User: The target is SirA protein from Alphaproteobacteria.

Target sequence: MFQNFTSDFFIDITDDVCPMTFVKTKLLIEKMKSGQIIEIRLCGREPLDNVPRNLKEHGHELLCLERERGSLMPYGVHRLVVKKN

Starting minibinder: SRGEMIRRLEEIKRKLRELRRRVKKLNKRKAAAMLQDVEDLLRLVNYMLAQLYAGGEDPESPAEIRYFIVSIALYVVYLERKAERMREAGDVNN

This is the structural model for those sequences.
Amino acid sequence: MFQNFTSDFFIDITDDVCPMTFVKTKLLIEKMKSGQIIEIRLCGREPLDNVPRNLKEHGHELLCLERERGSLMPYGVHRLVVKKN
Amino acid sequence: SRGEMIRRLEEIKRKLRELRRRVKKLNKRKAAAMLQDVEDLLRLVNYMLAQLYAGGEDPESPAEIRYFIVSIALYVVYLERKAERMREAGDVNN
């Protein structure tokens, strides 16, 4: 259970659409140092599929992907926590 | 190929720079989010070009770069259409 991670960076992309969801995420991660942690707030079928997959494919460590407390929708708001490789 | 990817990204960069000029003429409040998207896209495109020009170890696979190019190109078309609709509606700086 990774609910208590202290993140170094945070970004909310719940109001963004493809490709800006991954563009903003990549830009922020590019600024990060190896070992730093980012928390990403996201929703929607496309971002929930593509953002975690893209980050794993680039070798980053996915620490947590969980539905935000109080979210009732399967593609509702989620909390994604990633450690930069 | 690397050269093909560079050519496509340079074309997108030219379109984004022209789009940025058009968006700056629109109503600042109404176009703020669009301008931010254009600036973010330019930052990512410049980052990808720098990696391709450097020729070092590539953290991005060629297939992933091609996917990003297609997605970005489609979104640029969307933004161009949105900016033109705003201009036609009179949503410009006064």
């Amino acid at each position: 259970m990774f609910q208590n991670f202290t993140s170094d960076f945070f970004i909310d992309i719940t109001d963004d659409v493809c490709p800006m969801t991954f563009v903003k995420t990549k830009l922020l991660i590019e600024k990060m140092k190896s070992g730093q942690i980012i928390e990403i707030r996201l929703c929607g079928r496309e971002p929930l599929d593509n953002v975690p997959r893209n980050l794993k494919e680039h070798g980053h460590e996915l620490l947590c992907l969980e539905r935000e407390r109080g979210s009732l929708m399967p593609y509702g708001v989620h909390r994604l926590v990633v450690k930069k490789n | 190929s690397r050269g093909e990817m560079i050519r496509r990204l340079e074309e997108i960069k030219r379109k984004l720079r022209e789009l940025r000029r058009r968006v700056k003429k629109l109503n600042k409040r109404k176009a703020a989010a669009m301008l931010q998207d254009v600036e973010d896209l330019l930052r990512l495109v410049n980052y990808m070009l720098a990696q391709l020009y450097a020729g070092g170890e590539d953290p991005e696979s060629p297939a992933e770069i091609r996917y990003f190019i297609v997605s970005i190109a489609l979104y640029v078309v969307y933004l161009e259409r949105k900016a033109e609709r705003m201009r036609e509606a009179g949503d410009v700086n006064n």

Expert: Every structure and change in binding described here is a computed prediction, not a measurement.

User: The first round puts phenylalanine in place of binder Asp40 and isoleucine in place of Phe68. What happens?

Expert: Asp40 rests on target Leu27, and Phe68 on target Phe22. The pair is predicted to diminish binding. The variant cannot be placed reliably on the target, so the cause is unclear. The starting design remains the template, the best so far, on which each round builds.

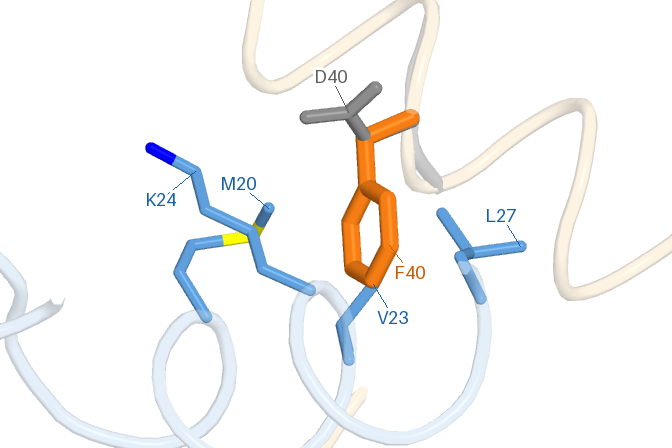
Phenylalanine (orange) in place of binder Asp40 (gray), overlaid on the template's pose, with target Met20, Val23, Lys24 and Leu27 (blue). Throughout, dashed lines are the polar contacts of just the one model drawn; the text counts only contacts that most of the models share.

User: What about tryptophan in place of Asp37?

Expert: Asp37, on the binder's second helix, touches target Met20 near the like-charged Asp16. The predicted effect is strongly negative. No dependable pose emerges, though the bulky ring may be hard to accommodate.

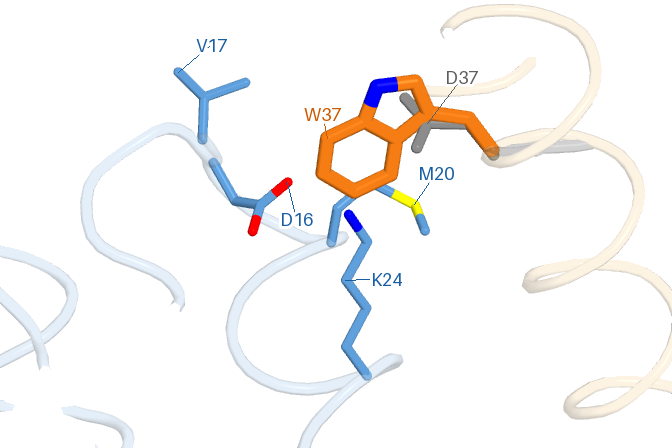
Tryptophan in place of Asp37, overlaid on the template's pose, with target Asp16, Val17, Met20 and Lys24.

User: And methionine in place of Arg43, with lysine in place of Tyr47?

Expert: On the same helix, Arg43 contacts target Leu27 and Tyr47 contacts target Glu30. Together the substitutions are predicted to boost binding. Both new side chains lie against Leu27, and Lys47 forms a salt bridge with Glu30. Binder Ser71 also gains contact with target Pro19. The charge pairing plausibly helps, though the two effects are not separated. Both enter the template.

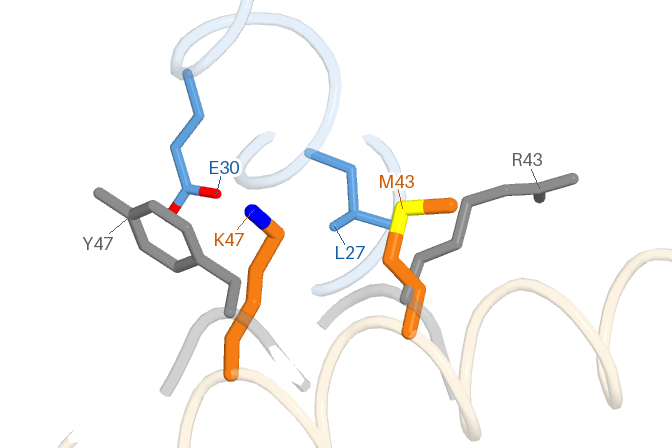
Lysine in place of Tyr47 and methionine in place of Arg43, with target Leu27 and Glu30.

User: Valine in place of Asp40, and tryptophan in place of Ser71?

Expert: Asp40 meets target Leu27, while Ser71, on the third helix, meets target Pro19. This is expected to hurt. Val40 turns to target Met20 and Trp71 adds target Cys18, but binder Met43 and Lys47 leave Leu27, and binder Leu44 leaves target Lys26. Those losses may outweigh the gains.

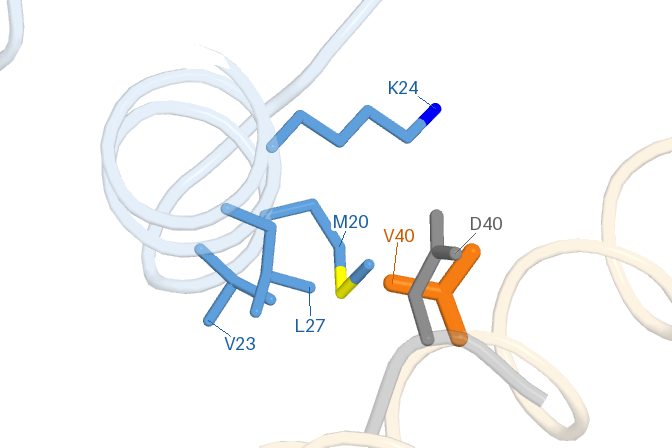
Valine in place of Asp40, with target Met20, Val23, Lys24 and Leu27.

User: How about histidine in place of Asp37 and tryptophan in place of Phe68?

Expert: In this template Asp37 touches target Met20 and makes a salt bridge with target Lys24; Phe68 touches target Phe22. The combination is predicted to be damaging. His37 hydrogen-bonds to target Asp16 and Trp68 adds target Val23, but the Lys24 bridge disappears. That loss or the extra bulk could be responsible.

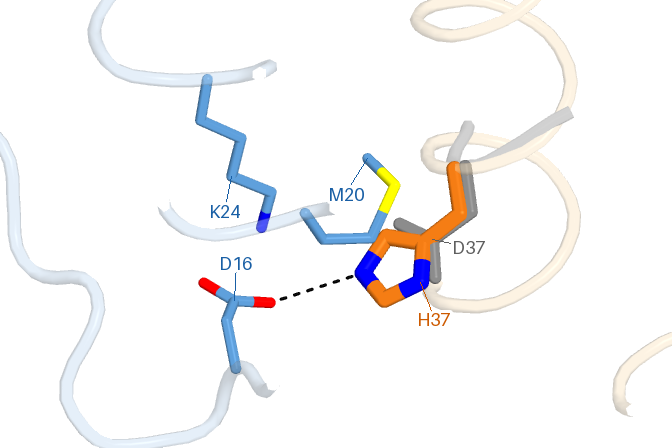
Histidine in place of Asp37, with target Asp16, Met20 and Lys24.

User: What does tyrosine in place of Glu60 do?

Expert: Glu60, in a binder loop, pairs with target Lys26 but sits near the negative target Glu30. The substitution is predicted to be highly advantageous. Tyr60 lies against both and hydrogen-bonds to Glu30, probably trading repulsion for a snug polar contact. Binder Leu41 and Phe68 also reach target Val23. This becomes the template.

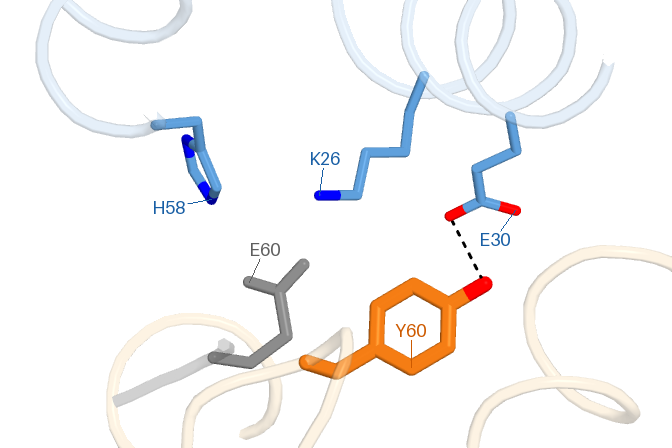
Tyrosine in place of Glu60, with target Lys26, Glu30 and His58.

User: Leucine in place of Asp37, with lysine in place of Tyr60?

Expert: Asp37 engages target Met20 and Lys24, and Tyr60 engages target Lys26 and Glu30. Predicted binding diminishes sharply. There is no trustworthy pose to explain it, although neither the Lys24 bridge nor the ring's packing could survive these substitutions.

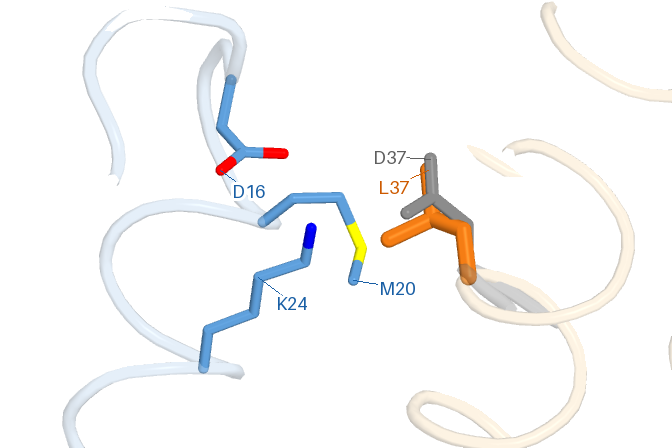
Leucine in place of Asp37, overlaid on the template's pose, with target Asp16, Met20 and Lys24.

User: And glutamate in place of Asp37?

Expert: Asp37 bridges to target Lys24, beside Met20 and Asp16. Glutamate is predicted to be tolerated. It keeps the Met20 contact and stays near Asp16 but lacks the bridge, suggesting that this bridge is dispensable. The template keeps aspartate.

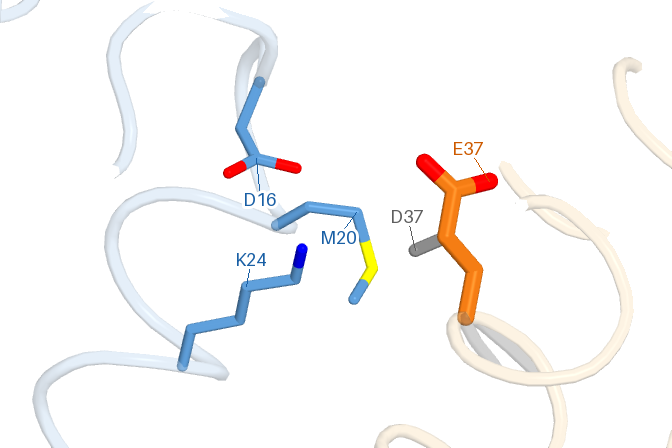
Glutamate in place of Asp37, with target Asp16, Met20 and Lys24.

User: What about glycine in place of Tyr67?

Expert: Tyr67, on the third helix, leans on target Phe22. The predicted effect is neutral. Glycine makes no lasting target contact, so the ring seems to contribute little, perhaps because binder Phe68 also covers Phe22. The template is unchanged.

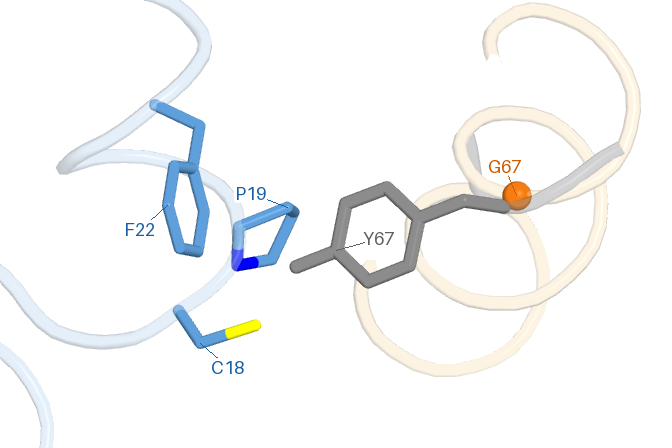
Glycine in place of Tyr67, with target Cys18, Pro19 and Phe22.

User: Methionine in place of Lys47?

Expert: Lys47 lies along target Leu27 and pairs with target Glu30. The predicted effect is negative. Methionine touches Glu30 without a charge to offer, and binder Tyr60 loses its hold on that residue. Lysine may therefore both supply a salt bridge and steady the tyrosine's contact.

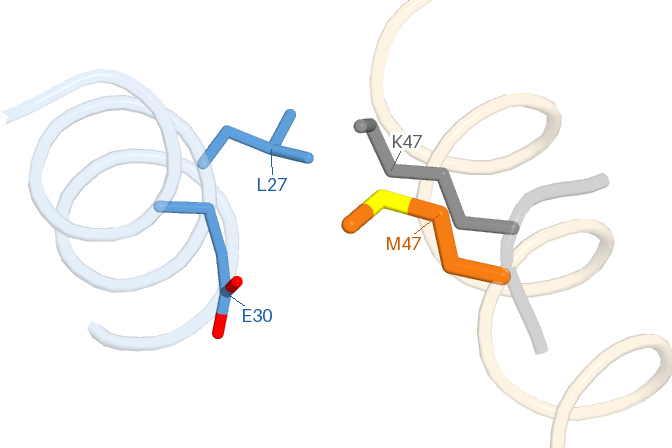
Methionine in place of Lys47, with target Leu27 and Glu30.

User: And valine in place of Lys47?

Expert: The same contacts with target Leu27 and Glu30 are at stake. Valine is expected to hurt badly. It only grazes Glu30, and binder Tyr60 no longer rests against that residue. A short, branched side chain probably lacks the reach as well as the charge.

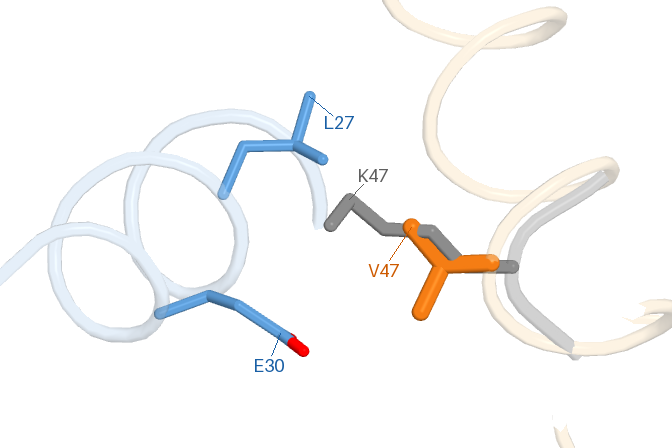
Valine in place of Lys47, with target Leu27 and Glu30.

User: What comes of asparagine in place of Asp37 and tyrosine in place of Phe68?

Expert: Asp37 contacts target Met20 and Lys24, while Phe68 covers target Phe22 and Val23. The pair is predicted to be tolerated. Asn37 keeps Met20 and hydrogen-bonds to Lys24; Tyr68 keeps both ring contacts and adds target Lys26. Similar shapes apparently do similar work. Neither is carried forward.

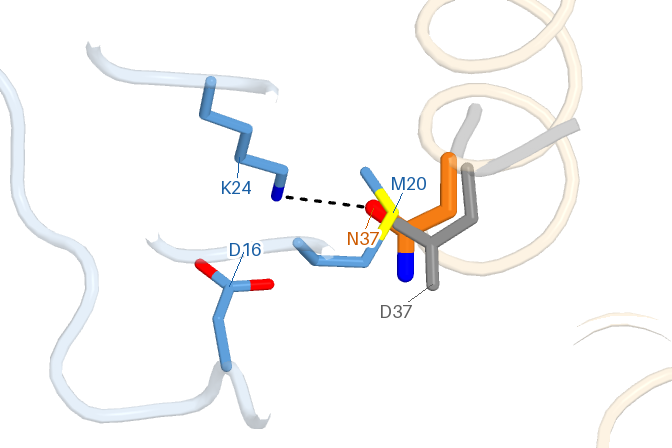
Asparagine in place of Asp37, with target Asp16, Met20 and Lys24.

User: Leucine in place of Lys47, with glutamine in place of Glu64?

Expert: Lys47 pairs with target Glu30. Glu64, on the third helix, pairs with target Lys26 and hydrogen-bonds to target His58. This round is predicted to be very damaging. Leu47 hardly reaches the target, Gln64 bonds to target Glu57 instead, and binder Tyr60 leaves Glu30. Losing both salt bridges is a likely cause, with each one's share unknown.

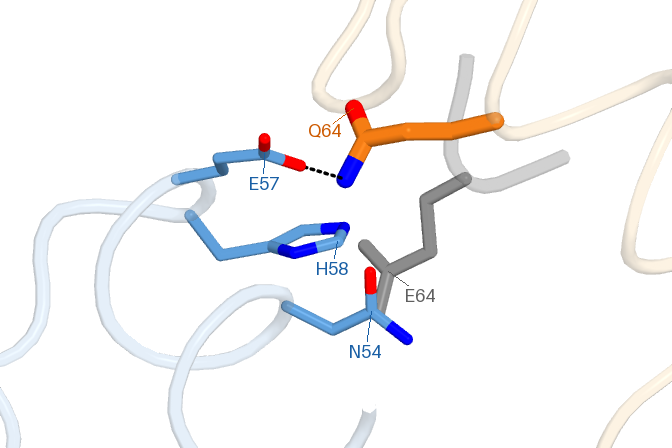
Glutamine in place of Glu64, with the old binder overlaid on the new pose, beside target Asn54, Glu57 and His58.

User: How about tryptophan in place of Asp37 with phenylalanine in place of Met43?

Expert: Asp37 meets target Met20 and Lys24, and Met43 meets target Leu27. The pair is predicted to diminish binding greatly. No reliable pose results, as with Trp37 alone, so the tryptophan may suffice to explain it.

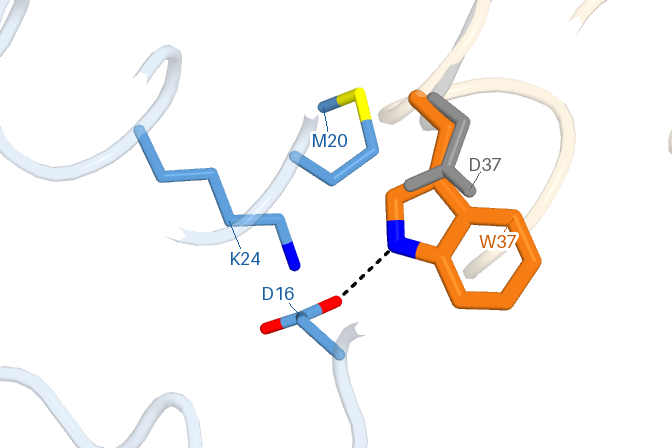
Tryptophan in place of Asp37, with target Asp16, Met20 and Lys24.

User: Glutamine in place of both Pro59 and Tyr75?

Expert: Pro59, in the loop, just brushes target Lys26 and Glu30; Tyr75, on the third helix, covers target Pro19 and Met20. Little change in binding is expected. Gln59 touches Glu30 and Gln75 keeps both of tyrosine's partners, so a ring may be unnecessary there. The template stands.

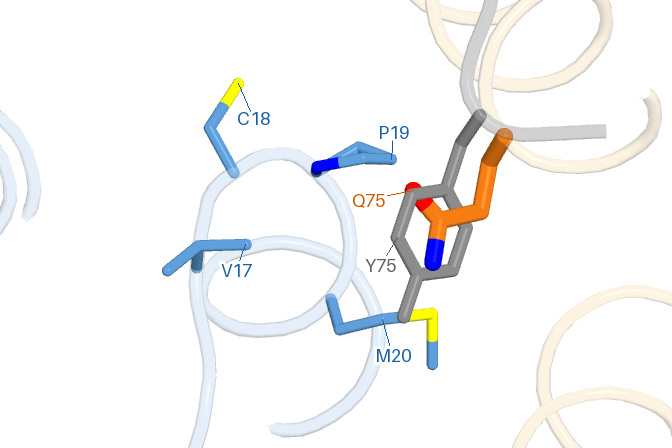
Glutamine in place of Tyr75, with target Val17, Cys18, Pro19 and Met20.

User: What does tyrosine in place of Glu64 do?

Expert: Glu64 links to target Lys26 and His58. The predicted effect is strongly negative. Tyr64 instead packs and hydrogen-bonds with target Arg53 and Asn54, while binder Leu41 and Leu44 lose target Val23 and Leu27, respectively. The ring seems to draw the binder off its hydrophobic seat while sacrificing a salt bridge.

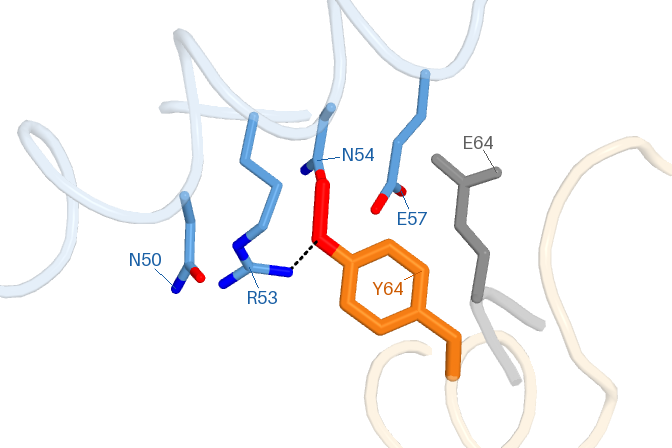
Tyrosine in place of Glu64, with the old binder overlaid on the new pose, beside target Asn50, Arg53, Asn54 and Glu57.

User: Lysine in place of Ala33, and glutamate in place of Met43?

Expert: Ala33, on the second helix, has no stable target contact, and Met43 touches target Leu27. The pair is expected to help. Lys33 forms a salt bridge with target Asp16 and hydrogen-bonds to the backbone of target Asp15, despite the positive target Lys24 nearby. Glu43 keeps Leu27, though binder Lys47 loses it. Lys33's contacts could explain the gain, but neither substitution is tested alone. Both join the template.

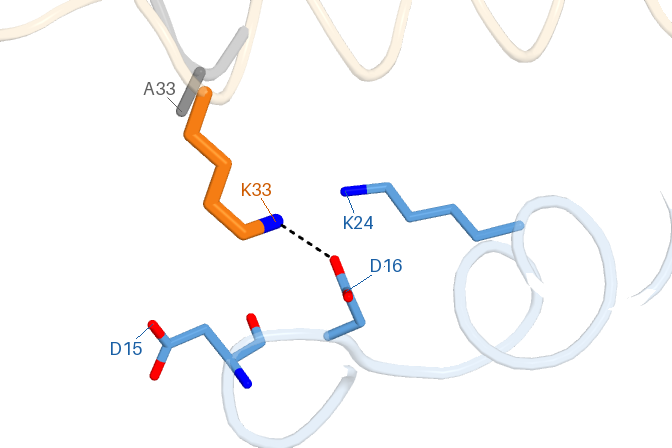
Lysine in place of Ala33, with target Asp15, Asp16 and Lys24.

User: And histidine in place of Pro59?

Expert: Pro59 only skims target Glu30. Histidine is predicted to be tolerated. It finds no steady partner, while binder Lys47 regains target Leu27. The position appears peripheral, and proline stays.

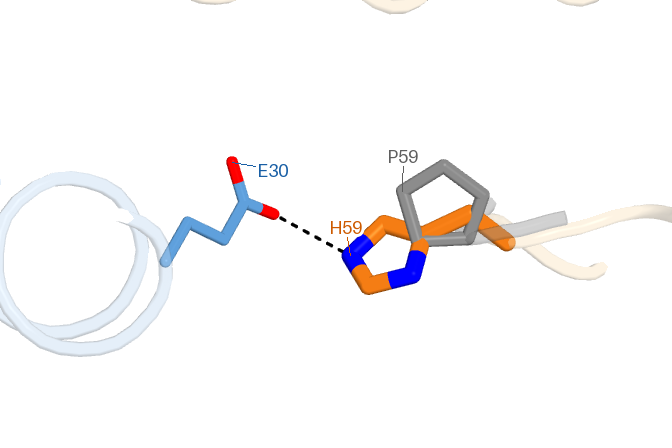
Histidine in place of Pro59, with target Glu30.

User: Which design is best overall, and what does this target want?

Expert: The best is the template from round seventeen, carrying Lys33, Glu43, Lys47 and Tyr60. Its modelled interface is confident, and it is predicted to bind far better than the start.

Its sequence: SRGEMIRRLEEIKRKLRELRRRVKKLNKRKAAKMLQDVEDLLELVNKMLAQLYAGGEDPYSPAEIRYFIVSIALYVVYLERKAERMREAGDVNN

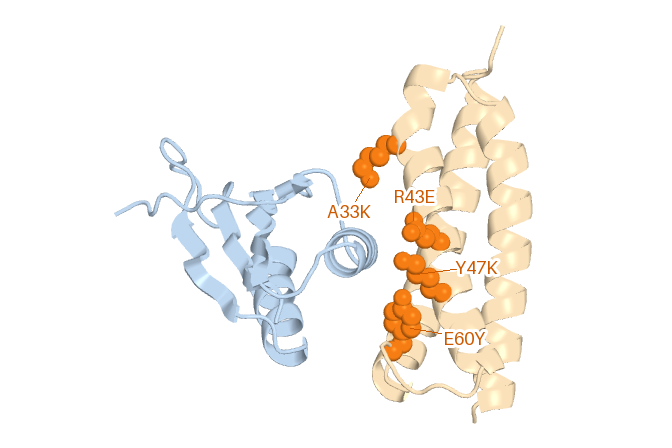
The final complex, with the target pale blue, the binder pale orange and side chains that differ from the start as orange spheres.

The predictions favor a hydrophobic center, with binder Leu41, Leu44 and an aromatic residue at 68 covering target Met20, Phe22, Val23 and Leu27. The leucines' role is inferred from contacts alone.

Around that center they favor matched polar partners: lysine at binder position 47 and tyrosine at 60 for target Glu30, and glutamate at 64 for target Lys26 and His58. Lysine at 33, introduced alongside glutamate at 43, extends the interface to target Asp15 and Asp16. Binder position 37 suits a modest polar side chain such as aspartate, glutamate or asparagine, while 59, 67 and 75 look permissive for the replacements tried.

The predictions argue against tryptophan at binder position 37, uncharged residues at 47, glutamate at 60 and tyrosine at 64, and against gaining new contacts at the expense of the central packing.